# An antibody against the strands and loops of a phosphotransferase IIA component

On the phosphotransferase system IIA component from Vibrionales, the surface covered by this antibody Fv spans several strands, their neighbouring loops and short stretches of helix. It offers hydrophobic side chains, charges of both signs and exposed backbone. All structures and binding outcomes described here are computer predictions, not measurements.

Target sequence: MVIQFSGGKIIVTPHEVVVRLGHDNRVTLQAQAEAITLMGKGANVMIANGSESKWSVKLDDEEQLSAIAQTLGCDLL

Starting antibody: VH: QVQLVQSGAEVKKPGASVKVSCKASGYTFLEFMIHWVRQAPGQGLEWMGRIIVRNAVTKYAPRLQDRVTMTRDTSTSTVYMELSSLRSEDTAVYYCARGSDVRGTPFAVWGQGTTVTVSS VL: DVVMTQSPLSLPVTLGQPASISCKSSQSVLTEVFGNQLNWFQQRPGQSPRRLIYKGSNRSSGVPDRFSGSGSGTDFTLKISRVEAEDVGVYYCMQVLEWPETFGQGTRLEIK

Folding the sequences together gives this model.
């Protein structure tokens, strides 16, 4: 699944997430599905707490988070 | 050495439940998900579901969603799959398999399989 | 659900000859960054599945180089350049793009 958002785009499978920030893709963030936490209700944040890296990305709305949650097969908090 | 070791064979009657264990060793248990796949005699492979070990969040195949439950015990590094309301078509070998790590490559490690026979 | 279709379902092969197995998905399994979300497995008689190929073309550790995967998107091929007696078994493709993850029907490889 590919999700466009104001900061760039997100590419999601059942197993992994990549975030490409900016229009020219100068920053790429990666995490395994097991490391992802999705925070809704106005926060609209995807948090990665992996063994090799930790990051977070704010999304535009809860619809984007719900799409990610469905693809990963995880909860939206 | 990464290993998944499953519980022994089971014989059950229709309407009963079965709970199969999958004990992990040789890696950091909390960092992976565990999948379950079954295979009826002479048939192909069917994905049943998976559990994210860190937080116990599950995803089940729609065909099995109302009968399957996956749990884990972090103190023993063990995942469980329970299938309820057993029918003869549930006769199969049940496998656990490890999900991907940071390299994104799932299903590299499999358990030895557990034969479950459902007969009247 | 993504439907995975293998052909042939039965593949008799003479020892030392090549073998080729086709797998087609009902939708593309190619991702922009992660490549093709497709695995190949071998299951020898009485054994657990063994992953041969991941992401369509990458050989798993310990898999002989006579096994190769090719294709992209919806059409994939597993090739064995020279079949050996130990290659007898059933071969499965599997998509890992979406839930539920799904397998092809399997291809039974037999020695003539």
């Amino acid at each position: 699944m590919v999700i466009q958002f104001s900061g760039g785009k997100i590419i999601v499978t059942p197993h992994e997430v990549v975030v490409r920030l900016g229009h020219d893709n100068r920053v790429t963030l990666q995490a395994q599905a097991e490391a992802i936490t999705l925070m809704g209700k106005g926060a609209n944040v995807m948090i990665a707490n992996g063994s090799e890296s930790k990051w977070s990305v704010k999304l535009d709305d809860e619809e984007q988070l719900s799409a990610i949650a469905q693809t990963l097969g995880c909860d939206l908090l | 050495q990464v290993q998944l070791v499953q519980s022994g064979a089971e014989v059950k009657k229709p309407g009963a439940s079965v709970k199969v264990s999958c004990k992990a060793s040789g890696y950091t248990f909390l960092e992976f998900m565990i999948h379950w796949v079954r295979q009826a005699p002479g048939q192909g492979l069917e994905w049943m579901g998976r559990i994210i070990v860190r937080n116990a969040v599950t995803k089940y195949a729609p065909r099995l969603q109302d009968r399957v439950t996956m749990t884990r015990d972090t103190s023993t590094s063990t995942v469980y799959m329970e299938l309820s309301s057993l029918r003869s078509e549930d006769t199969a070998v049940y496998y656990c398999a490890r999900g991907s790590d940071v390299r994104g490559t799932p299903f590299a490690v499999w358990g030895q399989g557990t034969t479950v026979t459902v007969s009247s | 659900d993504v439907v995975m279709t293998q052909s042939p379902l039965s593949l008799p092969v003479t020892l030392g000859q090549p073998a080729s197995i086709s797998c087609k998905s009902s939708q593309s399994v190619l991702t922009e960054v992660f490549g093709n979300q497709l695995n190949w497995f071998q299951q020898r008689p009485g054994q657990s599945p063994r992953r041969l190929i991941y992401k369509g073309s990458n050989r798993s550790s310990g898999v002989p180089d006579r096994f190769s995967g090719s294709g992209s998107g919806t059409d994939f091929t597993l090739k064995i350049s020279r079949v050996e007696a130990e290659d007898v078994g059933v071969y499965y493709c599997m998509q890992v793009l979406e839930w539920p993850e799904t397998f092809g029907q399997g291809t039974r490889l037999e020695i003539k």

Residues are numbered sequentially along each chain, without an antibody numbering scheme.

## The third loops of the light and heavy chains

The first mutant, light-chain Glu101→His, is predicted to bind far more tightly than the start. Glutamate hydrogen-bonds to target His15. Histidine keeps that bond and also packs against target Pro14 and His15, while light-chain Val96 gains a backbone hydrogen bond to target His15. The ring probably suits this loop by combining polar atoms with a flat packing face. The replacement is carried forward.

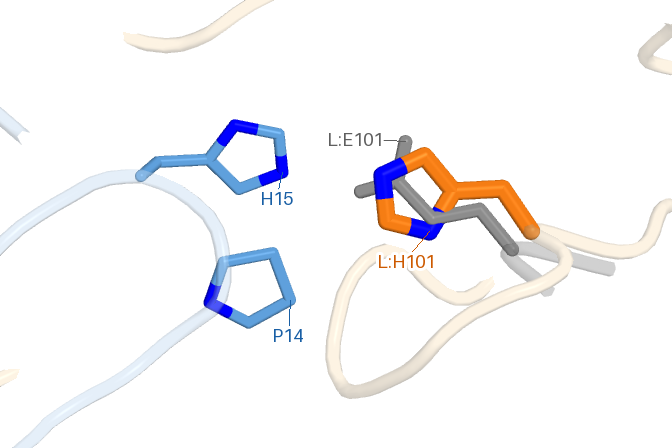
Light-chain Glu101→His beside target Pro14 and His15, with the old side chain gray, the new one orange and target residues blue. These views use one predicted model apiece and draw its polar contacts as dashes; only those that persist from model to model count as bonds in the text.

Adding heavy-chain Val102→His and light-chain Val96→Ile gives a mutant predicted to bind more tightly, and both are kept. Like valine, the histidine only grazes target Gln32 and Glu52, though it also brushes Gln30. The isoleucine repeats valine's contacts with target His15. These small differences do not explain the gain.

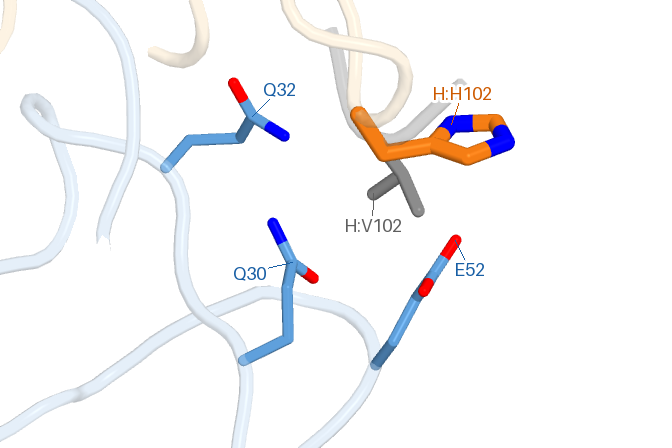
Heavy-chain Val102→His beside target Gln30, Gln32 and Glu52.

Heavy-chain Leu30→Thr with light-chain Ile96→Val leaves predicted binding about the same, and neither is adopted. Heavy-chain position 30 makes no lasting contact either way, and the light-chain valine holds target His15 as isoleucine does. The extra methylene of isoleucine appears dispensable.

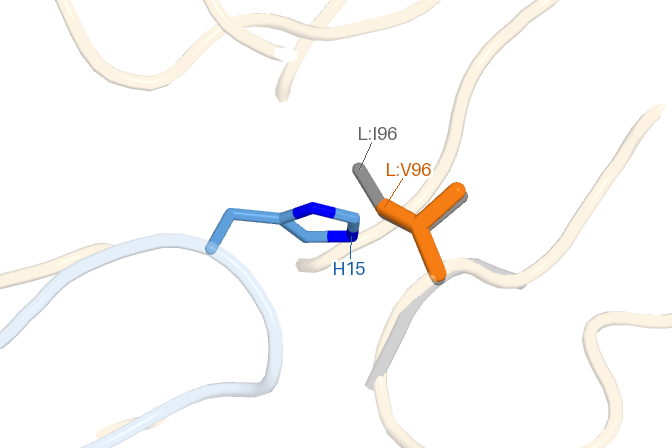
Light-chain Ile96→Val beside target His15.

The heavy-chain Gly104→Tyr mutant is predicted to bind about as tightly as the best design so far, so glycine stays. Where glycine skims target His15 and Glu16, tyrosine lies against Glu16, Gln30, Ala31 and Gln32. Heavy-chain Ile52, however, loses its packing on target Glu34, which may offset the added surface.

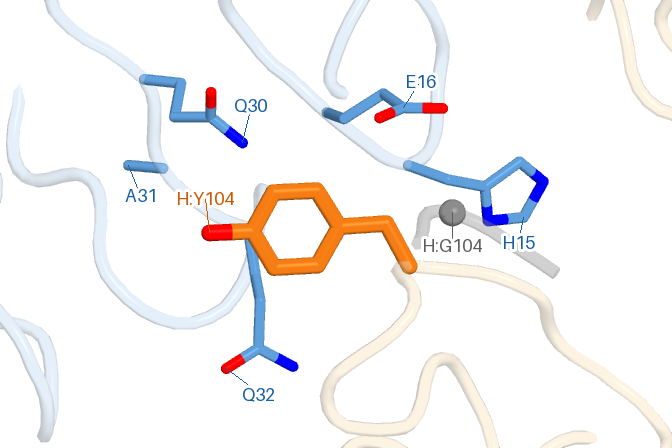
Heavy-chain Gly104→Tyr among target His15, Glu16, Gln30, Ala31 and Gln32.

## Exposed backbone and the strand face

With heavy-chain Arg50→Met, the antibody is predicted to bind more weakly. Arginine hydrogen-bonds to the backbone of target Leu72 and Gly73, whereas methionine has no side-chain donor and hardly reaches them. Heavy-chain Val57 also loses contact with target Asp75. The missing bonds are a likely cause, and arginine is retained.

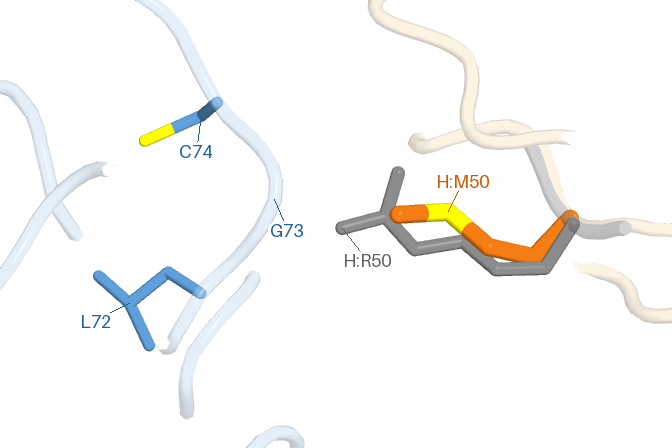
Heavy-chain Arg50→Met beside target Leu72, Gly73 and Cys74.

Combining heavy-chain Val57→Tyr with light-chain Glu32→Leu and Phe34→Leu makes little difference to predicted binding, and the set is dropped. The tyrosine adds target Cys74 to valine's contact with Asp75. Light-chain Leu32 gives up salt bridges to target Lys9 and Arg20, packing on Val2 and Ile11. Light-chain Leu34 covers target Ile11, Thr13, Glu16 and Val18 as phenylalanine does, but misses Val17. New packing may balance the lost interactions.

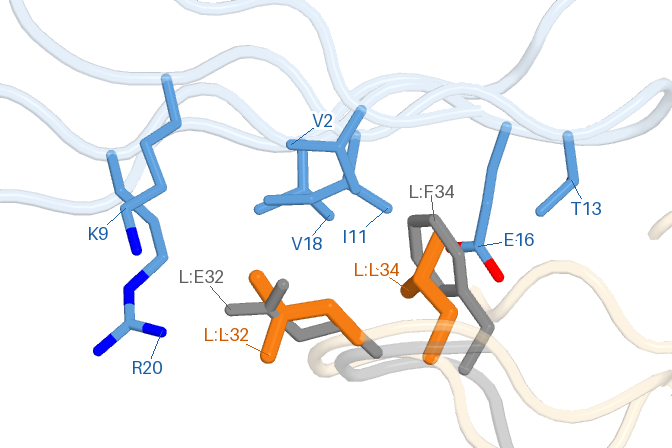
Light-chain Phe34→Leu and Glu32→Leu with target Val2, Lys9, Ile11, Thr13, Glu16, Val18 and Arg20.

## Around target Pro14 and Gln32

Light-chain Leu97→Phe is also predicted to bind about equally well and is not kept. Either side chain merely brushes target Pro14, so the larger ring apparently finds little to grip. Elsewhere, some backbone hydrogen bonding is gained and some lost.

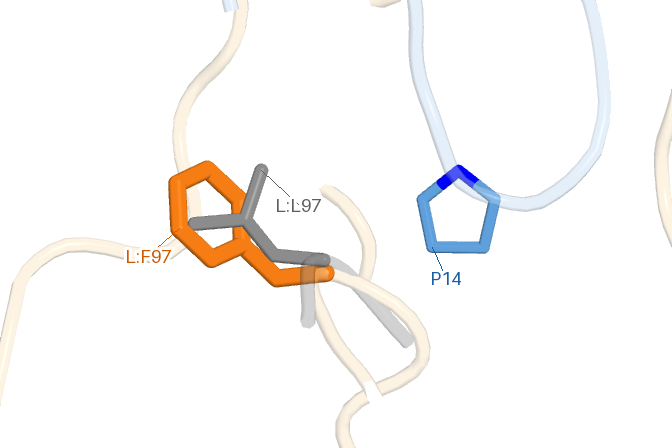
Light-chain Leu97→Phe beside target Pro14.

For heavy-chain His102→Tyr, predicted binding is essentially unchanged, and histidine remains. Tyrosine rests against target Glu52 in place of histidine's glancing contacts with Gln30, Gln32 and Glu52. Closer packing at this spot seems to be worth little.

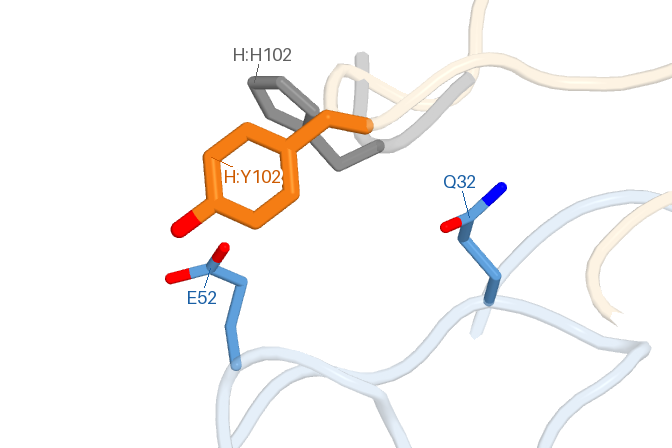
Heavy-chain His102→Tyr beside target Gln32 and Glu52.

A mutant carrying heavy-chain His102→Arg and Arg103→Pro with light-chain Ile96→Val is predicted to bind more tightly and becomes the best design so far. The proline packs on target Gln32, where the arginine it replaces only grazes Glu16. The new heavy-chain Arg102 has no steady partner. Light-chain Val96 still packs on target His15 but lacks the backbone hydrogen bond, and heavy-chain Asp101 loses its own to target Gln32. Proline may help by packing and by stiffening the loop, although its share is not isolated.

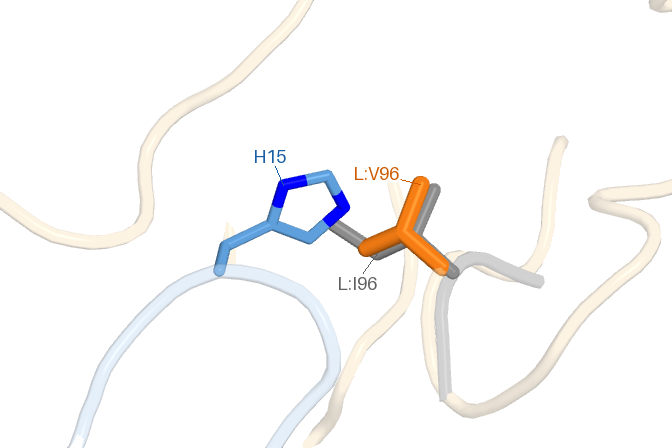
Light-chain Ile96→Val next to target His15.

Heavy-chain Glu31→Lys and Pro103→Arg together yield a mutant predicted to bind more weakly, which is set aside. Lysine, like glutamate, scarcely meets target Glu34 and Ser51. Arginine forfeits proline's packing on target Gln32, and backbone hydrogen bonds to that residue from heavy-chain Ser100 and Asp101 apparently fail to compensate. This fits a useful role for proline, but the charge reversal could also matter.

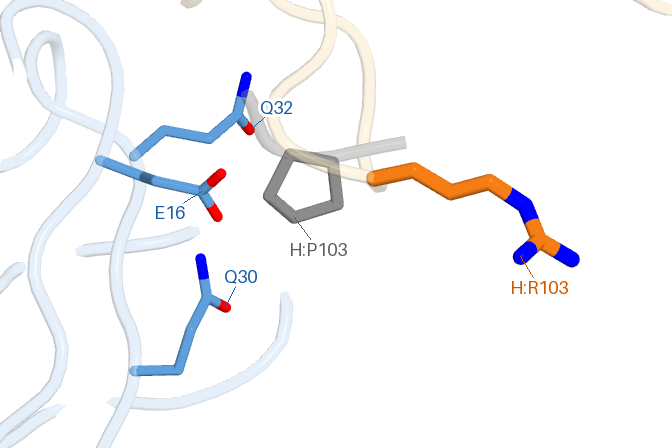
Heavy-chain Pro103→Arg beside target Glu16, Gln30 and Gln32.

When heavy-chain Glu31→Lys, Arg102→Pro and Pro103→Arg are made together, the antibody is predicted to bind far more weakly than the best design so far, and none is kept. Lysine now packs on target Ser51, the new proline skims Gln30, Gln32 and Ser51, and the packing on Gln32 is again lost. Only heavy-chain Pro102 distinguishes this mutant from the previous one. Since the arginine it replaces has no steady contact, the extra penalty plausibly comes from constraining the backbone at an unsuitable point.

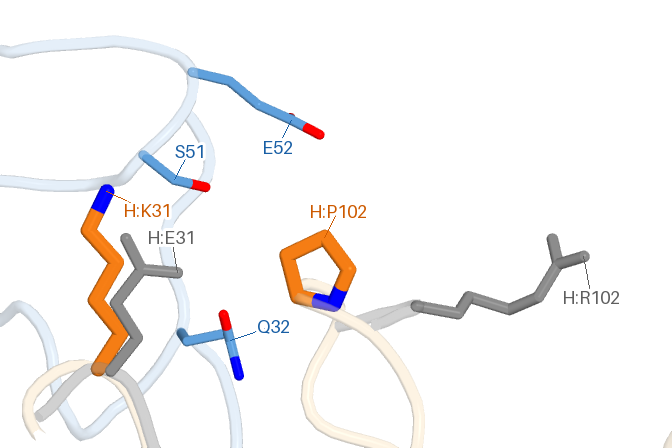
Heavy-chain Glu31→Lys and Arg102→Pro with target Gln32, Ser51 and Glu52.

## The target loops at Gly73 and His15

The pairing of heavy-chain Arg50→Tyr and Gly104→Ala is predicted to bind far more weakly and is discarded. Tyrosine still hydrogen-bonds to the backbone of target Leu72 and Gly73, alanine adds packing on Glu16 and Gln32, and heavy-chain Arg102 gains a salt bridge to target Glu52. Yet heavy-chain Pro103 leaves target Gln32, and light-chain Glu32 loses its salt bridge to target Arg20. Either replacement might disturb the wider fit, even with the local hydrogen bonds preserved.

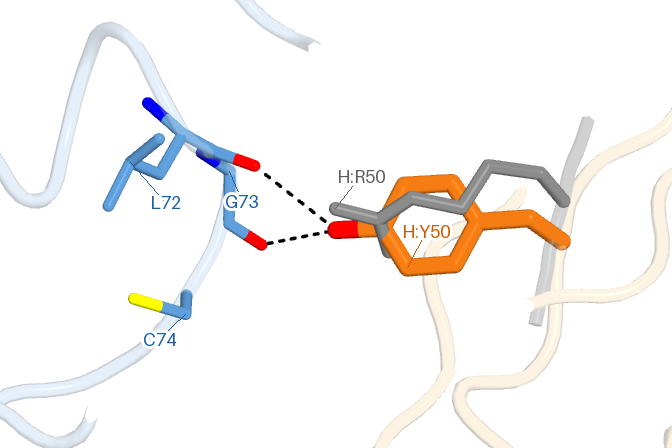
Heavy-chain Arg50→Tyr beside target Leu72, Gly73 and Cys74.

With light-chain His101→Glu, the design is predicted to bind more weakly, so histidine stays. The hydrogen bond to target His15 survives, but the packing on Pro14 and His15 disappears. This mirrors the first mutant and supports the inference that the ring's packing matters.

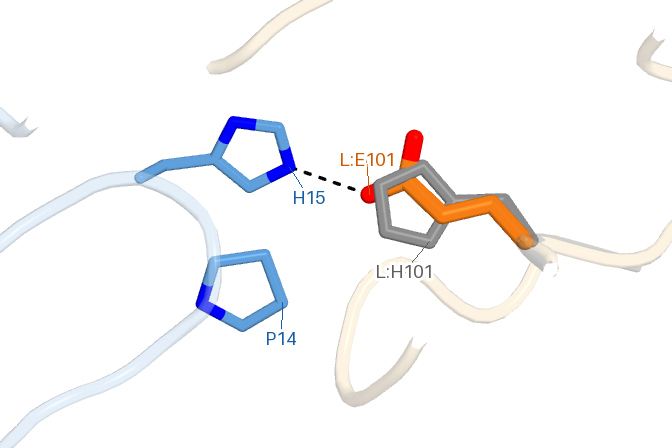
Light-chain His101→Glu beside target Pro14 and His15.

The heavy-chain Val57→Lys mutant is predicted to bind more weakly and is not adopted. Valine sits against target Cys74 and Asp75, while lysine only brushes Asp75 and forms no salt bridge. A nearby opposite charge seems a poor substitute for packing when the side chain is long and flexible.

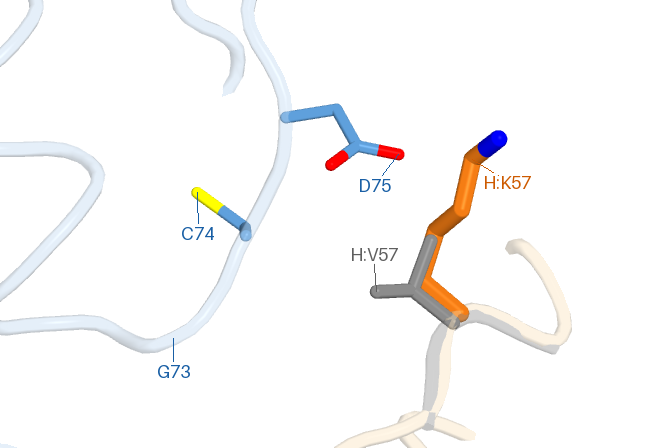
Heavy-chain Val57→Lys beside target Gly73, Cys74 and Asp75.

## Target His15 and its flanking strands

Heavy-chain Phe32→Ser with Pro106→Asn is predicted to bind far more weakly, and both are rejected. Serine, like phenylalanine, lightly touches target Glu34, but neighbouring heavy-chain Met33 loses its backbone hydrogen bond to that residue. Asparagine keeps proline's packing on target His15 and even adds a hydrogen bond. One or both of the original rings may help hold the antibody's loops in shape.

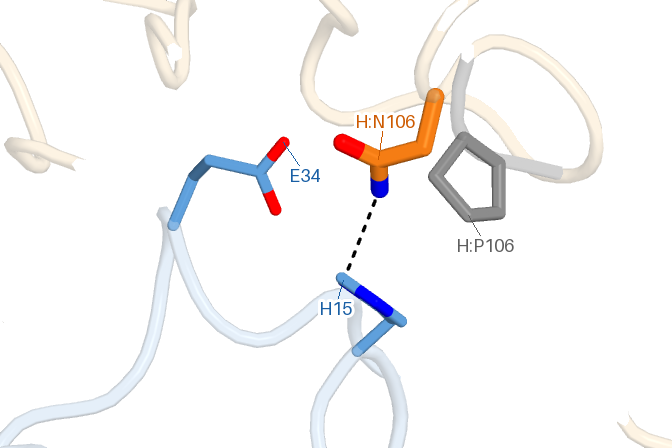
Heavy-chain Pro106→Asn with target His15 and Glu34.

Joining heavy-chain Pro103→Arg to light-chain Thr31→Asn and Val96→Ile gives a mutant predicted to bind more weakly, so it goes no further. Asparagine packs more closely on target Thr13, and isoleucine regains the backbone hydrogen bond to His15. Against this, proline's packing on target Gln32 is lost, as are the bonds from light-chain Glu32 to target Arg20 and from light-chain His101 to target His15. Every mutant that removes this proline fares worse, though none removes it alone.

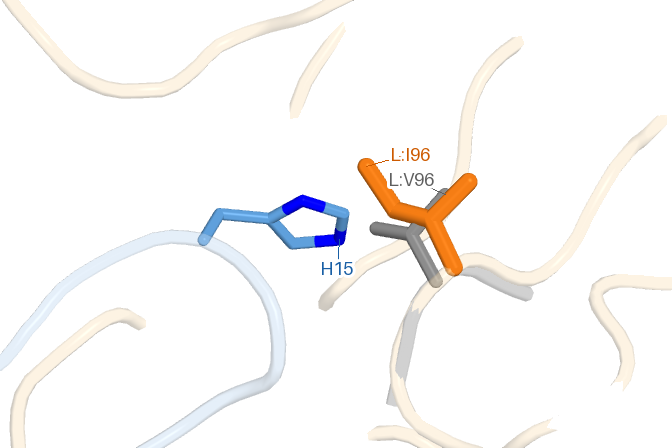
Light-chain Val96→Ile beside target His15.

With heavy-chain His35→Tyr and light-chain Phe34→Tyr and His101→Asn, the antibody is predicted to bind far more weakly, and the set is dropped. Beforehand, heavy-chain His35 grazes target His15, light-chain Phe34 covers the strand face, and light-chain His101 holds target Pro14 and His15. The mutant cannot be placed reliably on the target, so its contacts cannot explain the loss.

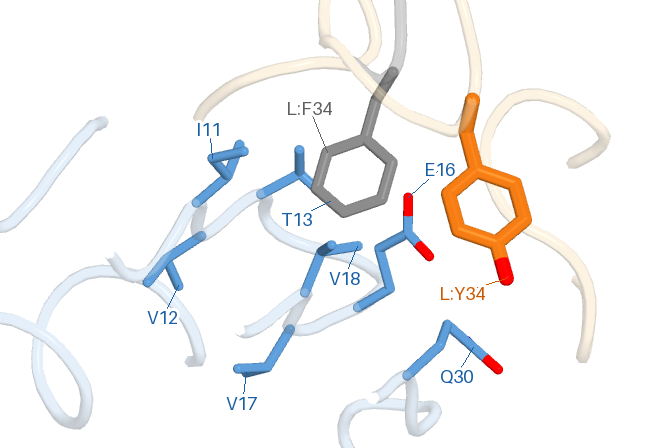
Light-chain Phe34→Tyr with target Ile11, Val12, Thr13, Glu16, Val17, Val18 and Gln30.

## The whole interface

The best design overall is predicted to bind far more tightly than the start, with a confidently modelled interface. Its net replacements are heavy-chain Val102→Arg and Arg103→Pro and light-chain Glu101→His.

Final antibody: VH: QVQLVQSGAEVKKPGASVKVSCKASGYTFLEFMIHWVRQAPGQGLEWMGRIIVRNAVTKYAPRLQDRVTMTRDTSTSTVYMELSSLRSEDTAVYYCARGSDRPGTPFAVWGQGTTVTVSS VL: DVVMTQSPLSLPVTLGQPASISCKSSQSVLTEVFGNQLNWFQQRPGQSPRRLIYKGSNRSSGVPDRFSGSGSGTDFTLKISRVEAEDVGVYYCMQVLEWPHTFGQGTRLEIK

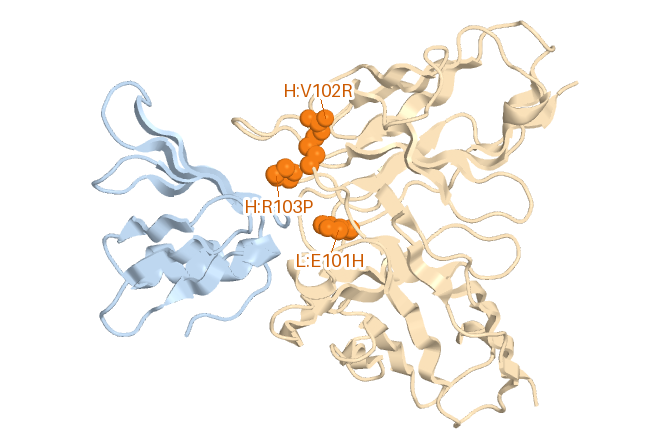
The final complex, with the target pale blue, the antibody pale orange and side chains that differ from the start as orange spheres.

The predictions favor a binder that encloses target Pro14 and His15. The clearest preference is at light-chain position 101, for a histidine ring that both packs and hydrogen-bonds, alongside light-chain Trp99, valine or isoleucine at light-chain 96, and heavy-chain Pro106. They also favor heavy-chain Arg50 as a donor to the backbone of target Leu72 and Gly73, an uncharged packing side chain at heavy-chain 57, and probably heavy-chain Pro103 against target Gln32. Hydrophobic light-chain residues 33 and 34 cover the strands around target Ile11 and Val18, bordered by salt bridges from light-chain Glu32 and Lys55, while heavy-chain Met33 and Ile52 hold target Glu34.

The predictions disfavor methionine at heavy-chain 50, lysine at heavy-chain 57, glutamate at light-chain 101 and, in the setting tried, proline at heavy-chain 102. Larger aromatic side chains at light-chain 97 or heavy-chain 102 and 104 bring no predicted benefit, and new contacts often count for little when established ones are lost.